Engineer: The target is a winged helix-turn-helix transcriptional regulator from Acidobacteriota.

Target sequence: MSLPHAITAVKSRMRQVAWRGLAPFGISPQQYQLLMAMAEKEERCHGDLARCTWMDKPTASRILRALQERGLVRSEADPAHRRRVLFSLEPKGVALAEALLEFRRFMREGMERGLAGEERQRLRALLGSVMDNLDRMEAELSGPAPEKP

Starting nanobody, numbered sequentially along its chain: QVQLQESGGGLVQAGGSLRLSCAASGRTSRIIAMGWFRQAPGKEREFVAAINVFIDDTKYVDSVKGRFTISRDNSKNTVYLEMNSLKPEDTAVYYCGALTGFGGDIFDPEDYAYWGQGTQVTVSS

The two are predicted to dock like this:
Amino acid sequence: MSLPHAITAVKSRMRQVAWRGLAPFGISPQQYQLLMAMAEKEERCHGDLARCTWMDKPTASRILRALQERGLVRSEADPAHRRRVLFSLEPKGVALAEALLEFRRFMREGMERGLAGEERQRLRALLGSVMDNLDRMEAELSGPAPEKP
Amino acid sequence: QVQLQESGGGLVQAGGSLRLSCAASGRTSRIIAMGWFRQAPGKEREFVAAINVFIDDTKYVDSVKGRFTISRDNSKNTVYLEMNSLKPEDTAVYYCGALTGFGGDIFDPEDYAYWGQGTQVTVSS
Repeated sequence: MSLPHAITAVKSRMRQVAWRGLAPFGISPQQYQLLMAMAEKEERCHGDLARCTWMDKPTASRILRALQERGLVRSEADPAHRRRVLFSLEPKGVALAEALLEFRRFMREGMERGLAGEERQRLRALLGSVMDNLDRMEAELSGPAPEKP
Repeated sequence: QVQLQESGGGLVQAGGSLRLSCAASGRTSRIIAMGWFRQAPGKEREFVAAINVFIDDTKYVDSVKGRFTISRDNSKNTVYLEMNSLKPEDTAVYYCGALTGFGGDIFDPEDYAYWGQGTQVTVSS
């Protein structure tokens, strides 16, 4: 199995396990991801939340709106940047996020089972290198034509 | 430990109404969903309705849709089942269950870890 295929398979399986685990909570894995991002930092602009959850901005906007309609998050204008909107958890959202921290621990511990700290750190570093290579590939696809000798 | 106590059962004529209550106590922070199930004599316990304690998402068995309503109070420790337009076939012992496990199926009584003692509902024709 090639490295790109293995990464894709792991990501897909993580999503499948999260869908099953979150079923009684009545939320999606993407809602869970945004709630966890907000729980770590209470005030975040739309762009930061999309970035740290690896969502495109339209998807993040749709999910944040759904959470807002459920009374889990609120939005307000950024006092430092008037064109930005900041999101934070409502009290109902705080209660849900606290319960979801236990689910997050369940996911992390289950996935890391049998991996020593050294192995976990190495895996993170290797995935970081793959991310750097993807950044370089994207730049190459957008860059000027190669110089002629 | 979670303890559940049902109340509000009784005898009612067909077409009548009852309101069941289920009060939860103990380690209620572990509860993800609460459900109502019923058991007629000689039958297995069957799903009636359930509510998620965080977003108030509700599910009902088809035979009670439009007649029964599950709800929660602001304390999040008590759920209610408003039963309207009652029929003789609704006669059963009604049990309140609490679901605490990740991945639990709200429709499956075997996935509920905690149960009340039950309350009898009898609908006479």

Analyst: Every structure and binding change here is a computer prediction, not a measurement.

Engineer: Would F54Y, in CDR2, tighten or loosen the predicted grip on the target?

Analyst: Neither, likely. Tyrosine rests against the same target residues as phenylalanine: F25, A95, L96 and A99. The ring seems to be what this nonpolar patch uses, with the hydroxyl adding little. Binder D57 gains a salt bridge to target R70, without evident benefit. The starting design remains the incumbent.

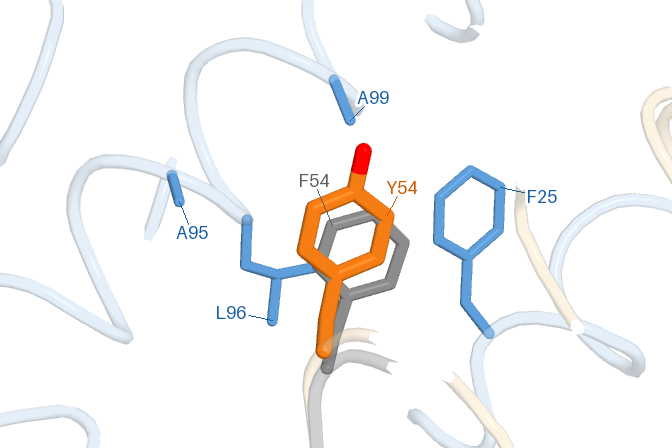
F54Y, with the old side chain in gray, the new one in orange, and target F25, A95, L96 and A99 in blue. Dashes in these pictures mark polar contacts in a single prediction; a bond that most other predictions lack is treated as absent in the text.

Engineer: Assume G103T is introduced in CDR3. Is binding predicted to drop?

Analyst: Yes, sharply. Binder G103 makes a backbone-to-backbone hydrogen bond with target G21, whereas the threonine variant has no reliable docking. Glycine is small and allows unusual backbone angles, so a side chain may disturb how the loop sits against the helix. We keep glycine.

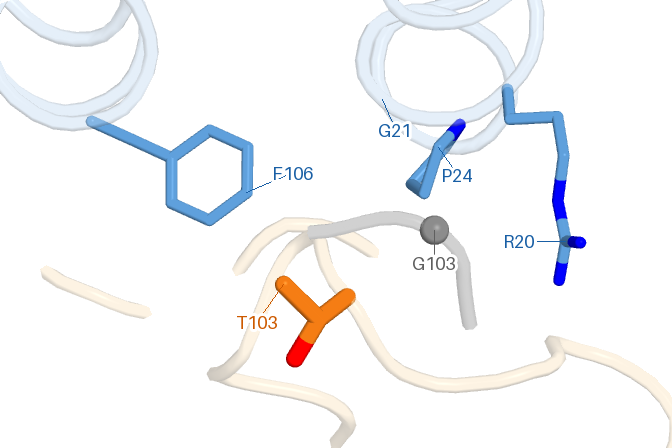
G103T, shown with target R20, G21, P24 and F106.

Engineer: Does F102N strengthen the binder's modelled hold?

Analyst: No, it gets much weaker. The binder's F102, in CDR3, nestles among target F25, E102, F103 and F106. With asparagine, the complex cannot be modelled confidently. A small polar amide is probably a poor substitute for a ring among three aromatic neighbours, and phenylalanine stays.

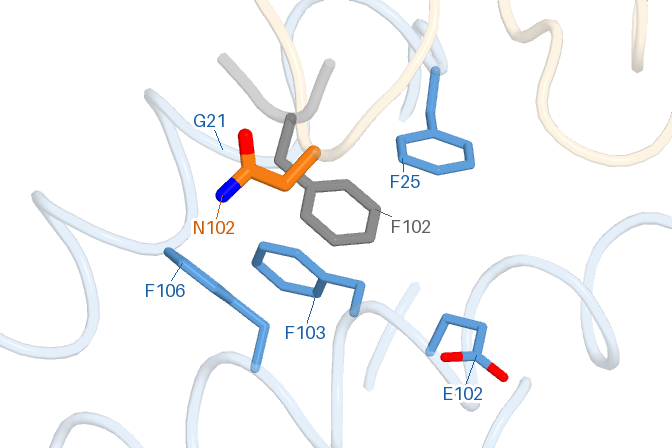
F102N laid onto the earlier design's pose, with target G21, F25, E102, F103 and F106.

Engineer: I'm deciding whether to order A33V. Should it bind better or worse than the incumbent?

Analyst: Better, by the prediction. Alanine at this CDR1 position has no consistent contact with the target, but valine reaches target P24, which binder I32 and L99 already touch. The extra methyl groups plausibly complete the nonpolar packing around the proline ring. A33V becomes the incumbent.

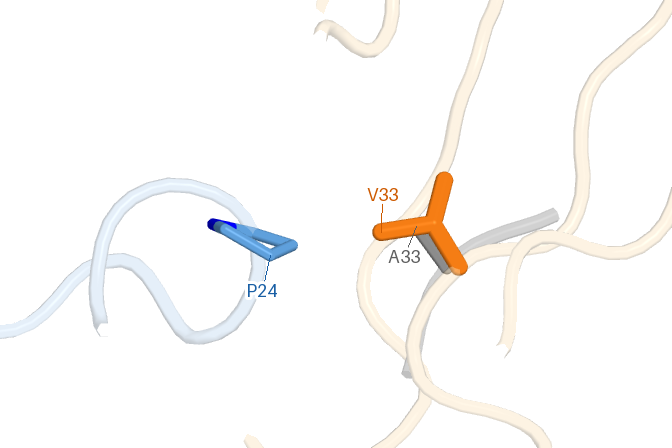
A33V, shown with target P24.

Engineer: Would G104W count as an affinity-maturing change?

Analyst: No, predicted affinity erodes badly. This CDR3 glycine only grazes target P24, and with tryptophan no dependable binding arrangement emerges. The loop may need glycine's flexibility or lack room for so large a ring, though one replacement can't distinguish the two. G104 stays.

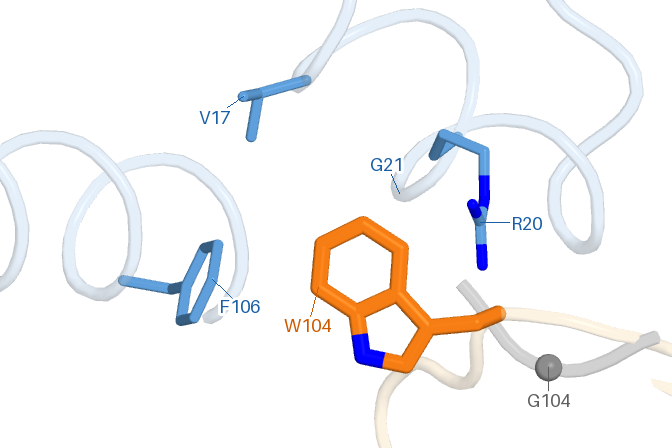
G104W, shown with target V17, R20, G21 and F106.

Engineer: What would you expect if D57E were tested against the target?

Analyst: Expect roughly unchanged binding. In the incumbent, this CDR2 aspartate forms a salt bridge with target R70. The longer glutamate loses it and merely brushes target G26. That suggests the bridge contributes little, as is common for charge pairs exposed to water. We retain D57.

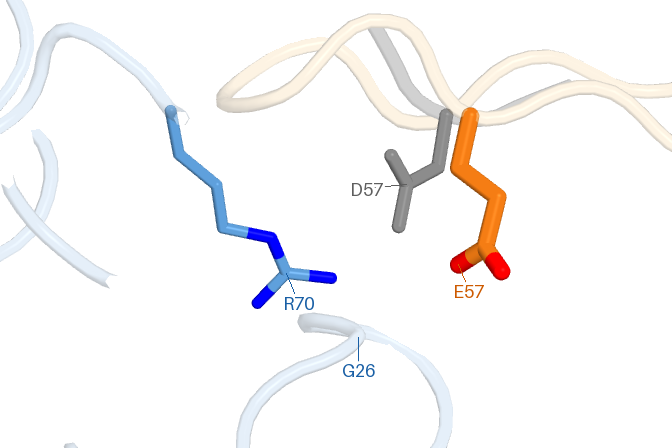
D57E, shown with target G26 and R70.

Engineer: Would F54P tighten or loosen the grip?

Analyst: Loosen it, in the model. Proline still touches target F25, L96 and A99, but misses A95. Binder I55 trades target G26 for K92 and L96, and binder D56 loses the incumbent's salt bridge to target K92. Proline's short reach and constrained backbone probably both disturb CDR2, so it isn't adopted.

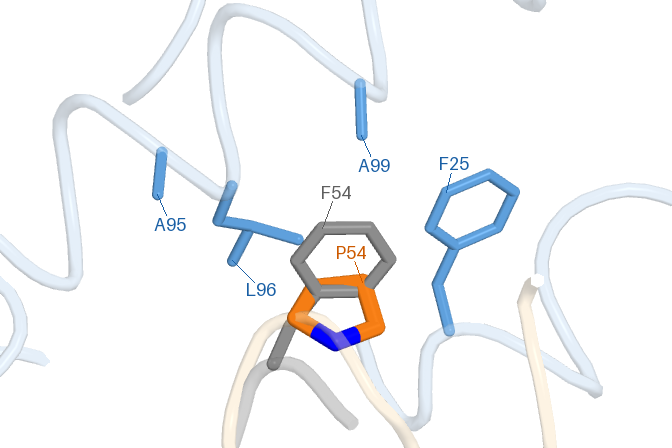
F54P, shown with target F25, A95, L96 and A99.

Engineer: Assume G103L goes in. Is binding predicted to drop?

Analyst: Yes, it is. Leucine meets target F106, but the backbone hydrogen bond to target G21 disappears. Over in CDR2, binder F54 gains a backbone hydrogen bond to target K92, while binder D56 loses its bridge to that lysine. Such distant changes suggest the binder shifts to accommodate the side chain. The incumbent stands.

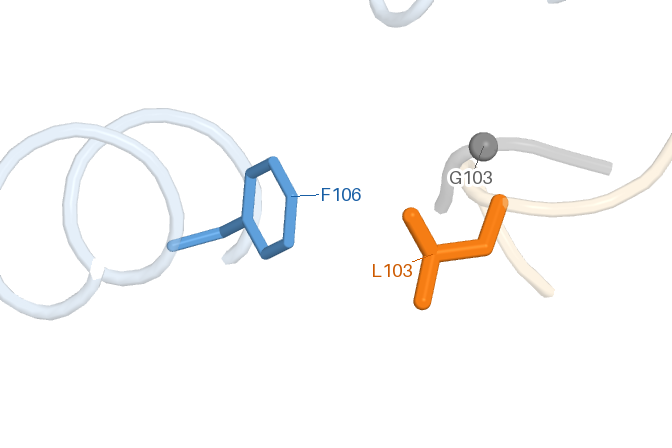
G103L with target F106, the old binder laid onto the new pose.

Engineer: Does F102T strengthen the hold?

Analyst: No, computed binding gets weaker. Threonine keeps contact with target F103 and F106 and adds a hydrogen bond to the backbone of target G21, but no longer reaches target F25 or E102. The new bond apparently can't repay the lost aromatic packing. The binder keeps F102.

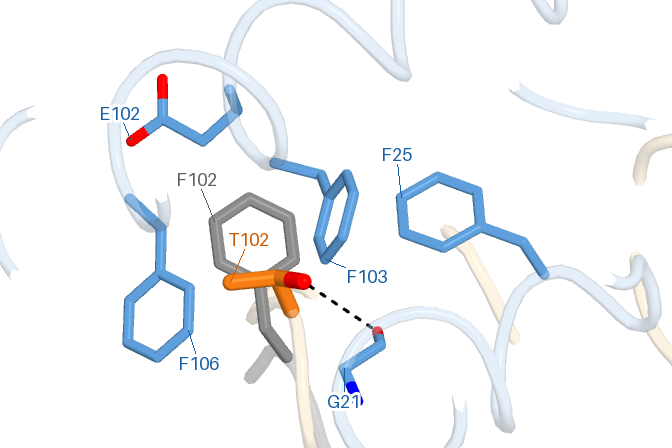
F102T, shown with target G21, F25, E102, F103 and F106.

Engineer: If I order F54Q, should it bind better or worse than the incumbent?

Analyst: Far worse, the prediction says. The ring that covers target F25, A95, L96 and A99 is gone, and the variant has no trustworthy placement. Burying glutamine's amide against nonpolar side chains would cost it its hydrogen bonds to water, which may be the problem. We leave it out.

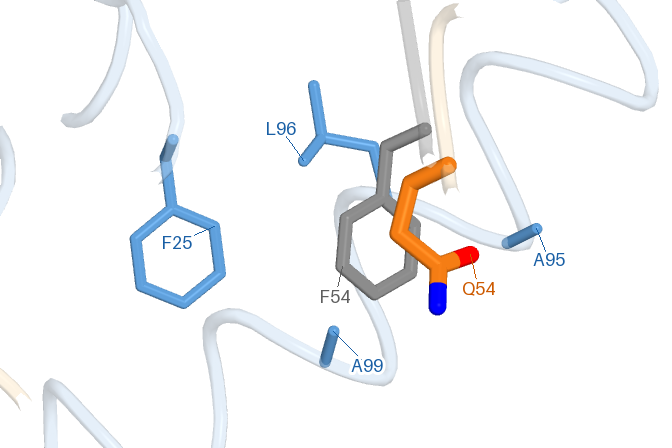
F54Q, shown with target F25, A95, L96 and A99.

Engineer: Would F54Y/G101R be considered affinity-maturing?

Analyst: Yes, predicted affinity rises. Binder Y54 preserves the contacts with target F25, A95, L96 and A99, and R101 in CDR3 only skims target P24, as glycine does, so the contacts don't explain the gain. F54Y alone is about neutral, but that comparison lacks V33, and G101R has no variant of its own, so neither gets sole credit. Both join V33 in the new incumbent.

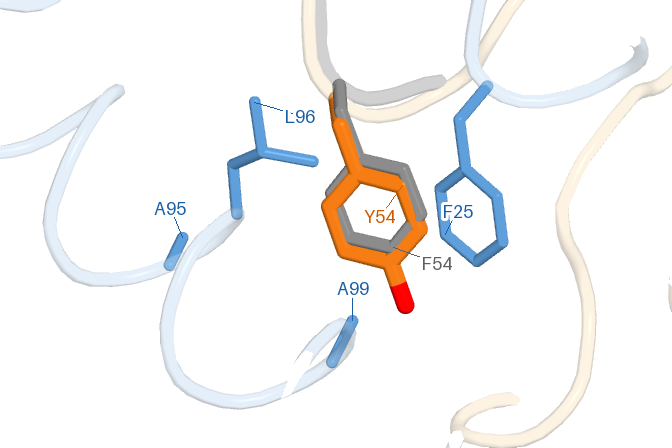
The F54Y replacement, shown with target F25, A95, L96 and A99.

Engineer: What would you expect from G103L on this incumbent?

Analyst: Expect much weaker binding. Leucine again leans on target F106 and loses the hydrogen bond to target G21, this time making a backbone hydrogen bond to target R20. The loop seems to settle differently, and the substitute contacts don't appear to compensate. Glycine remains.

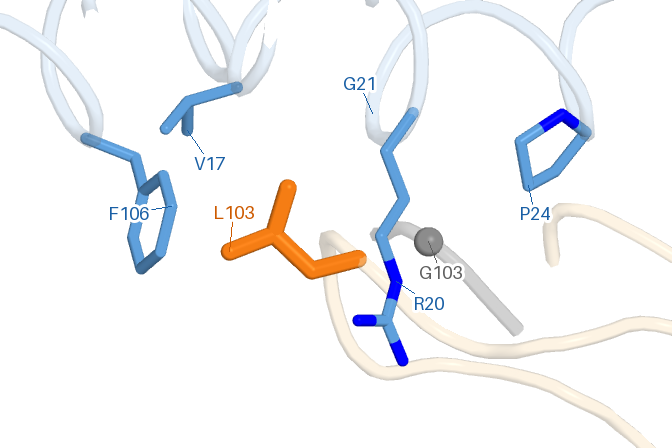
G103L, shown with target V17, R20, G21, P24 and F106.

Engineer: Would Y54L tighten or loosen the grip?

Analyst: Loosen it greatly, as modelled. Leucine touches target F25, L96 and A99 but, like proline, misses A95. Binder I55 swaps target G26 for L96, and binder N52 stops packing against target F25. Being hydrophobic seems insufficient here, since the patch appears to suit a broad, flat ring. Y54 stays.

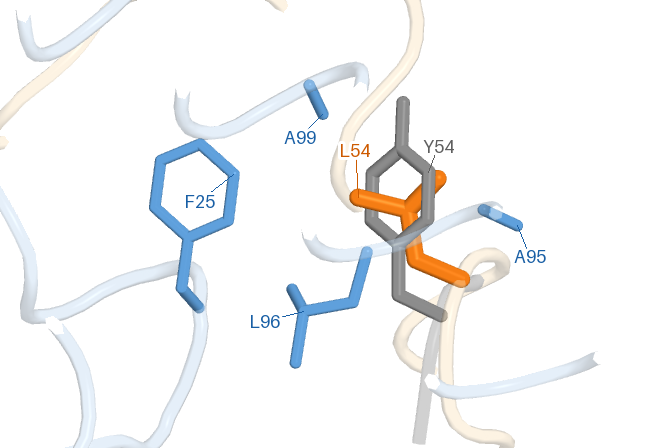
Y54L, shown with target F25, A95, L96 and A99.

Engineer: Assume N52M is introduced. Is binding predicted to drop?

Analyst: No, it's predicted to rise. This CDR2 asparagine hydrogen-bonds to the backbone of target P24 and F25 and lies against F25. Methionine gives all that up to rest on target G26, and binder I55 loses target L72. The contacts alone don't account for the improvement, though a flexible nonpolar chain may fit well over glycine and be cheaper to bury than an amide. M52 enters the incumbent.

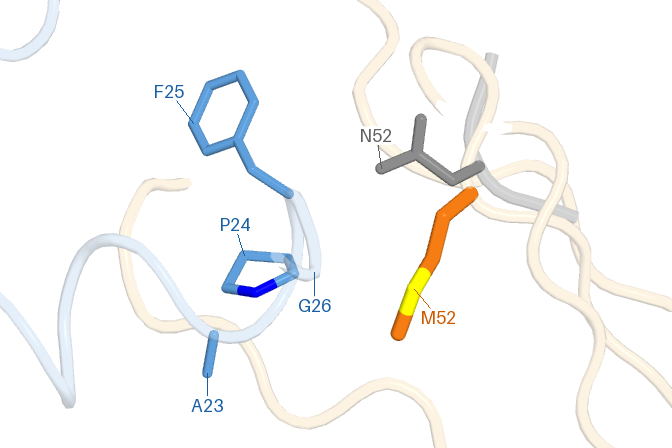
N52M, shown with target A23, P24, F25 and G26.

Engineer: Does D56E strengthen the hold?

Analyst: No, predicted binding stays roughly where it is. Either acid at this CDR2 position forms a salt bridge with target K92, whose long, flexible side chain can probably absorb the difference in reach. The incumbent keeps D56.

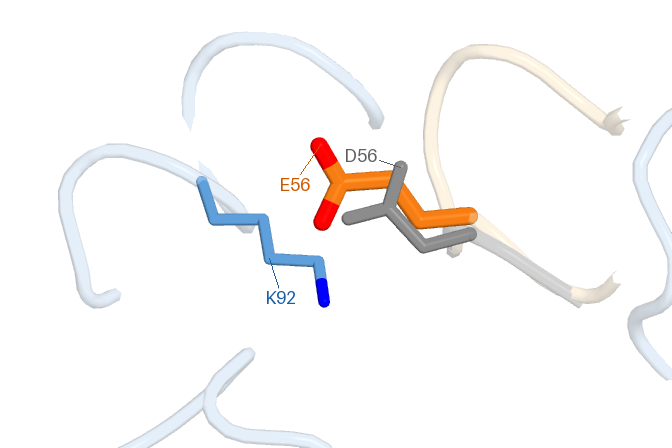
D56E, shown with target K92.

Engineer: With M52 in place, would an order of Y54L bind better or worse than the incumbent?

Analyst: Worse; computed binding drops. Leucine again retains target F25, L96 and A99 and loses A95, while binder I55 picks up target L96. The penalty is milder than alongside N52, but the shortfall in both settings points to incomplete coverage of the patch. Tyrosine is retained.

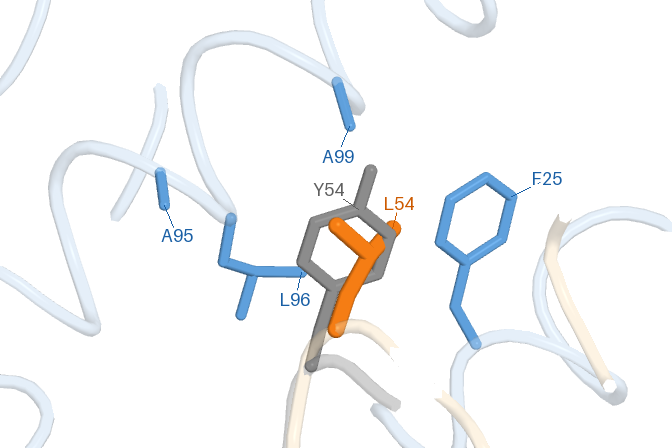
Y54L, shown with target F25, A95, L96 and A99.

Engineer: Would G103F mature the affinity?

Analyst: No, predicted affinity erodes. The phenylalanine preserves the backbone hydrogen bond to target G21 and adds packing against target V17, R20, G21 and F106. Those contacts look favorable and don't explain the loss. The cost may lie in straining a loop shape that suits glycine, so G103 stays.

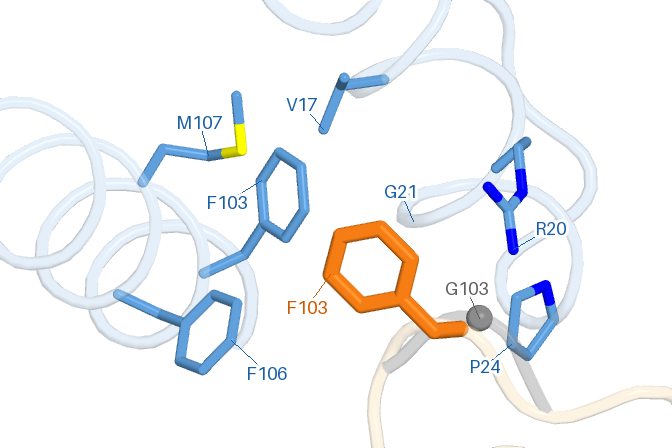
G103F, shown with target V17, R20, G21, P24, F103, F106 and M107.

Engineer: What would you expect from Y54F/G103L?

Analyst: Expect far weaker binding. Binder F54 covers target F25, A95, L96 and A99 just as tyrosine does. Binder L103 presses against target R20 and G21, with the backbone hydrogen bond to G21 intact. The replacements aren't separated on this incumbent, but leucine is the likelier cause, since it lowers predicted binding alone in earlier designs. Neither is adopted.

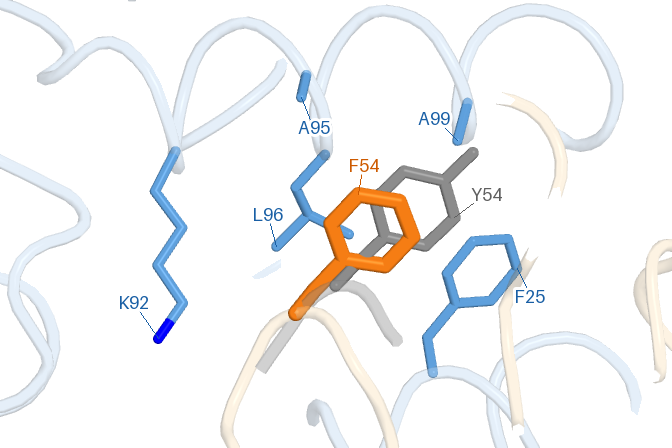
The Y54F replacement, shown with target F25, K92, A95, L96 and A99.

Engineer: Which design comes out best overall?

Analyst: The one carrying A33V/N52M/F54Y/G101R. It is predicted to bind far better than the starting nanobody, and its interface is modelled with confidence.

Final sequence: QVQLQESGGGLVQAGGSLRLSCAASGRTSRIIVMGWFRQAPGKEREFVAAIMVYIDDTKYVDSVKGRFTISRDNSKNTVYLEMNSLKPEDTAVYYCGALTRFGGDIFDPEDYAYWGQGTQVTVSS

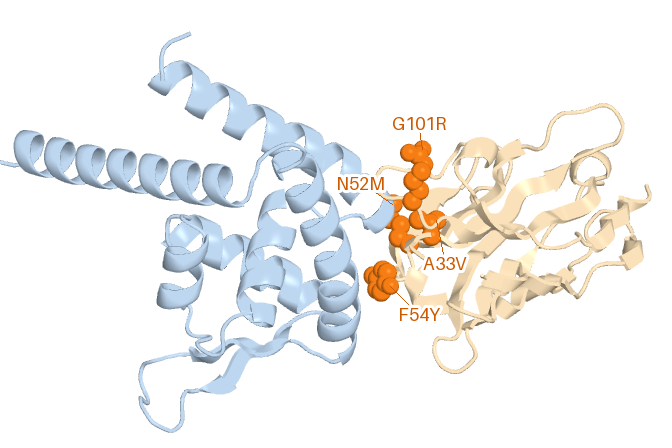
The whole final complex, with the target in pale blue, the binder in pale orange, and side chains that differ from the start as orange spheres.

Engineer: What does this target want from a binder?

Analyst: The predictions favor aromatic rings on either side of target F25. One is phenylalanine at binder 102, reaching target E102, F103 and F106. The other is tyrosine or phenylalanine at binder 54, spanning target A95, L96 and A99. They also favor nonpolar packing nearby: binder I32, V33, L99 and I106 around target P24, and binder M52 and I55 over target G26. Of those, only positions 33 and 52 are probed by replacements.

Charges look less decisive. Binder 56 accepts either acid opposite target K92, and the bridge from binder D57 to target R70 appears dispensable. Binder R101 comes with an improvement but ends up near the like charge of target R20, so its own value is uncertain.

The predictions disfavor polar replacements for either ring, and leucine or proline at binder 54. They favor keeping glycine at binder 103, where threonine, leucine and phenylalanine all do worse, and avoiding tryptophan at binder 104. Extra contacts from position 103 don't make up for losing its glycine, even when the hydrogen bond to target G21 survives.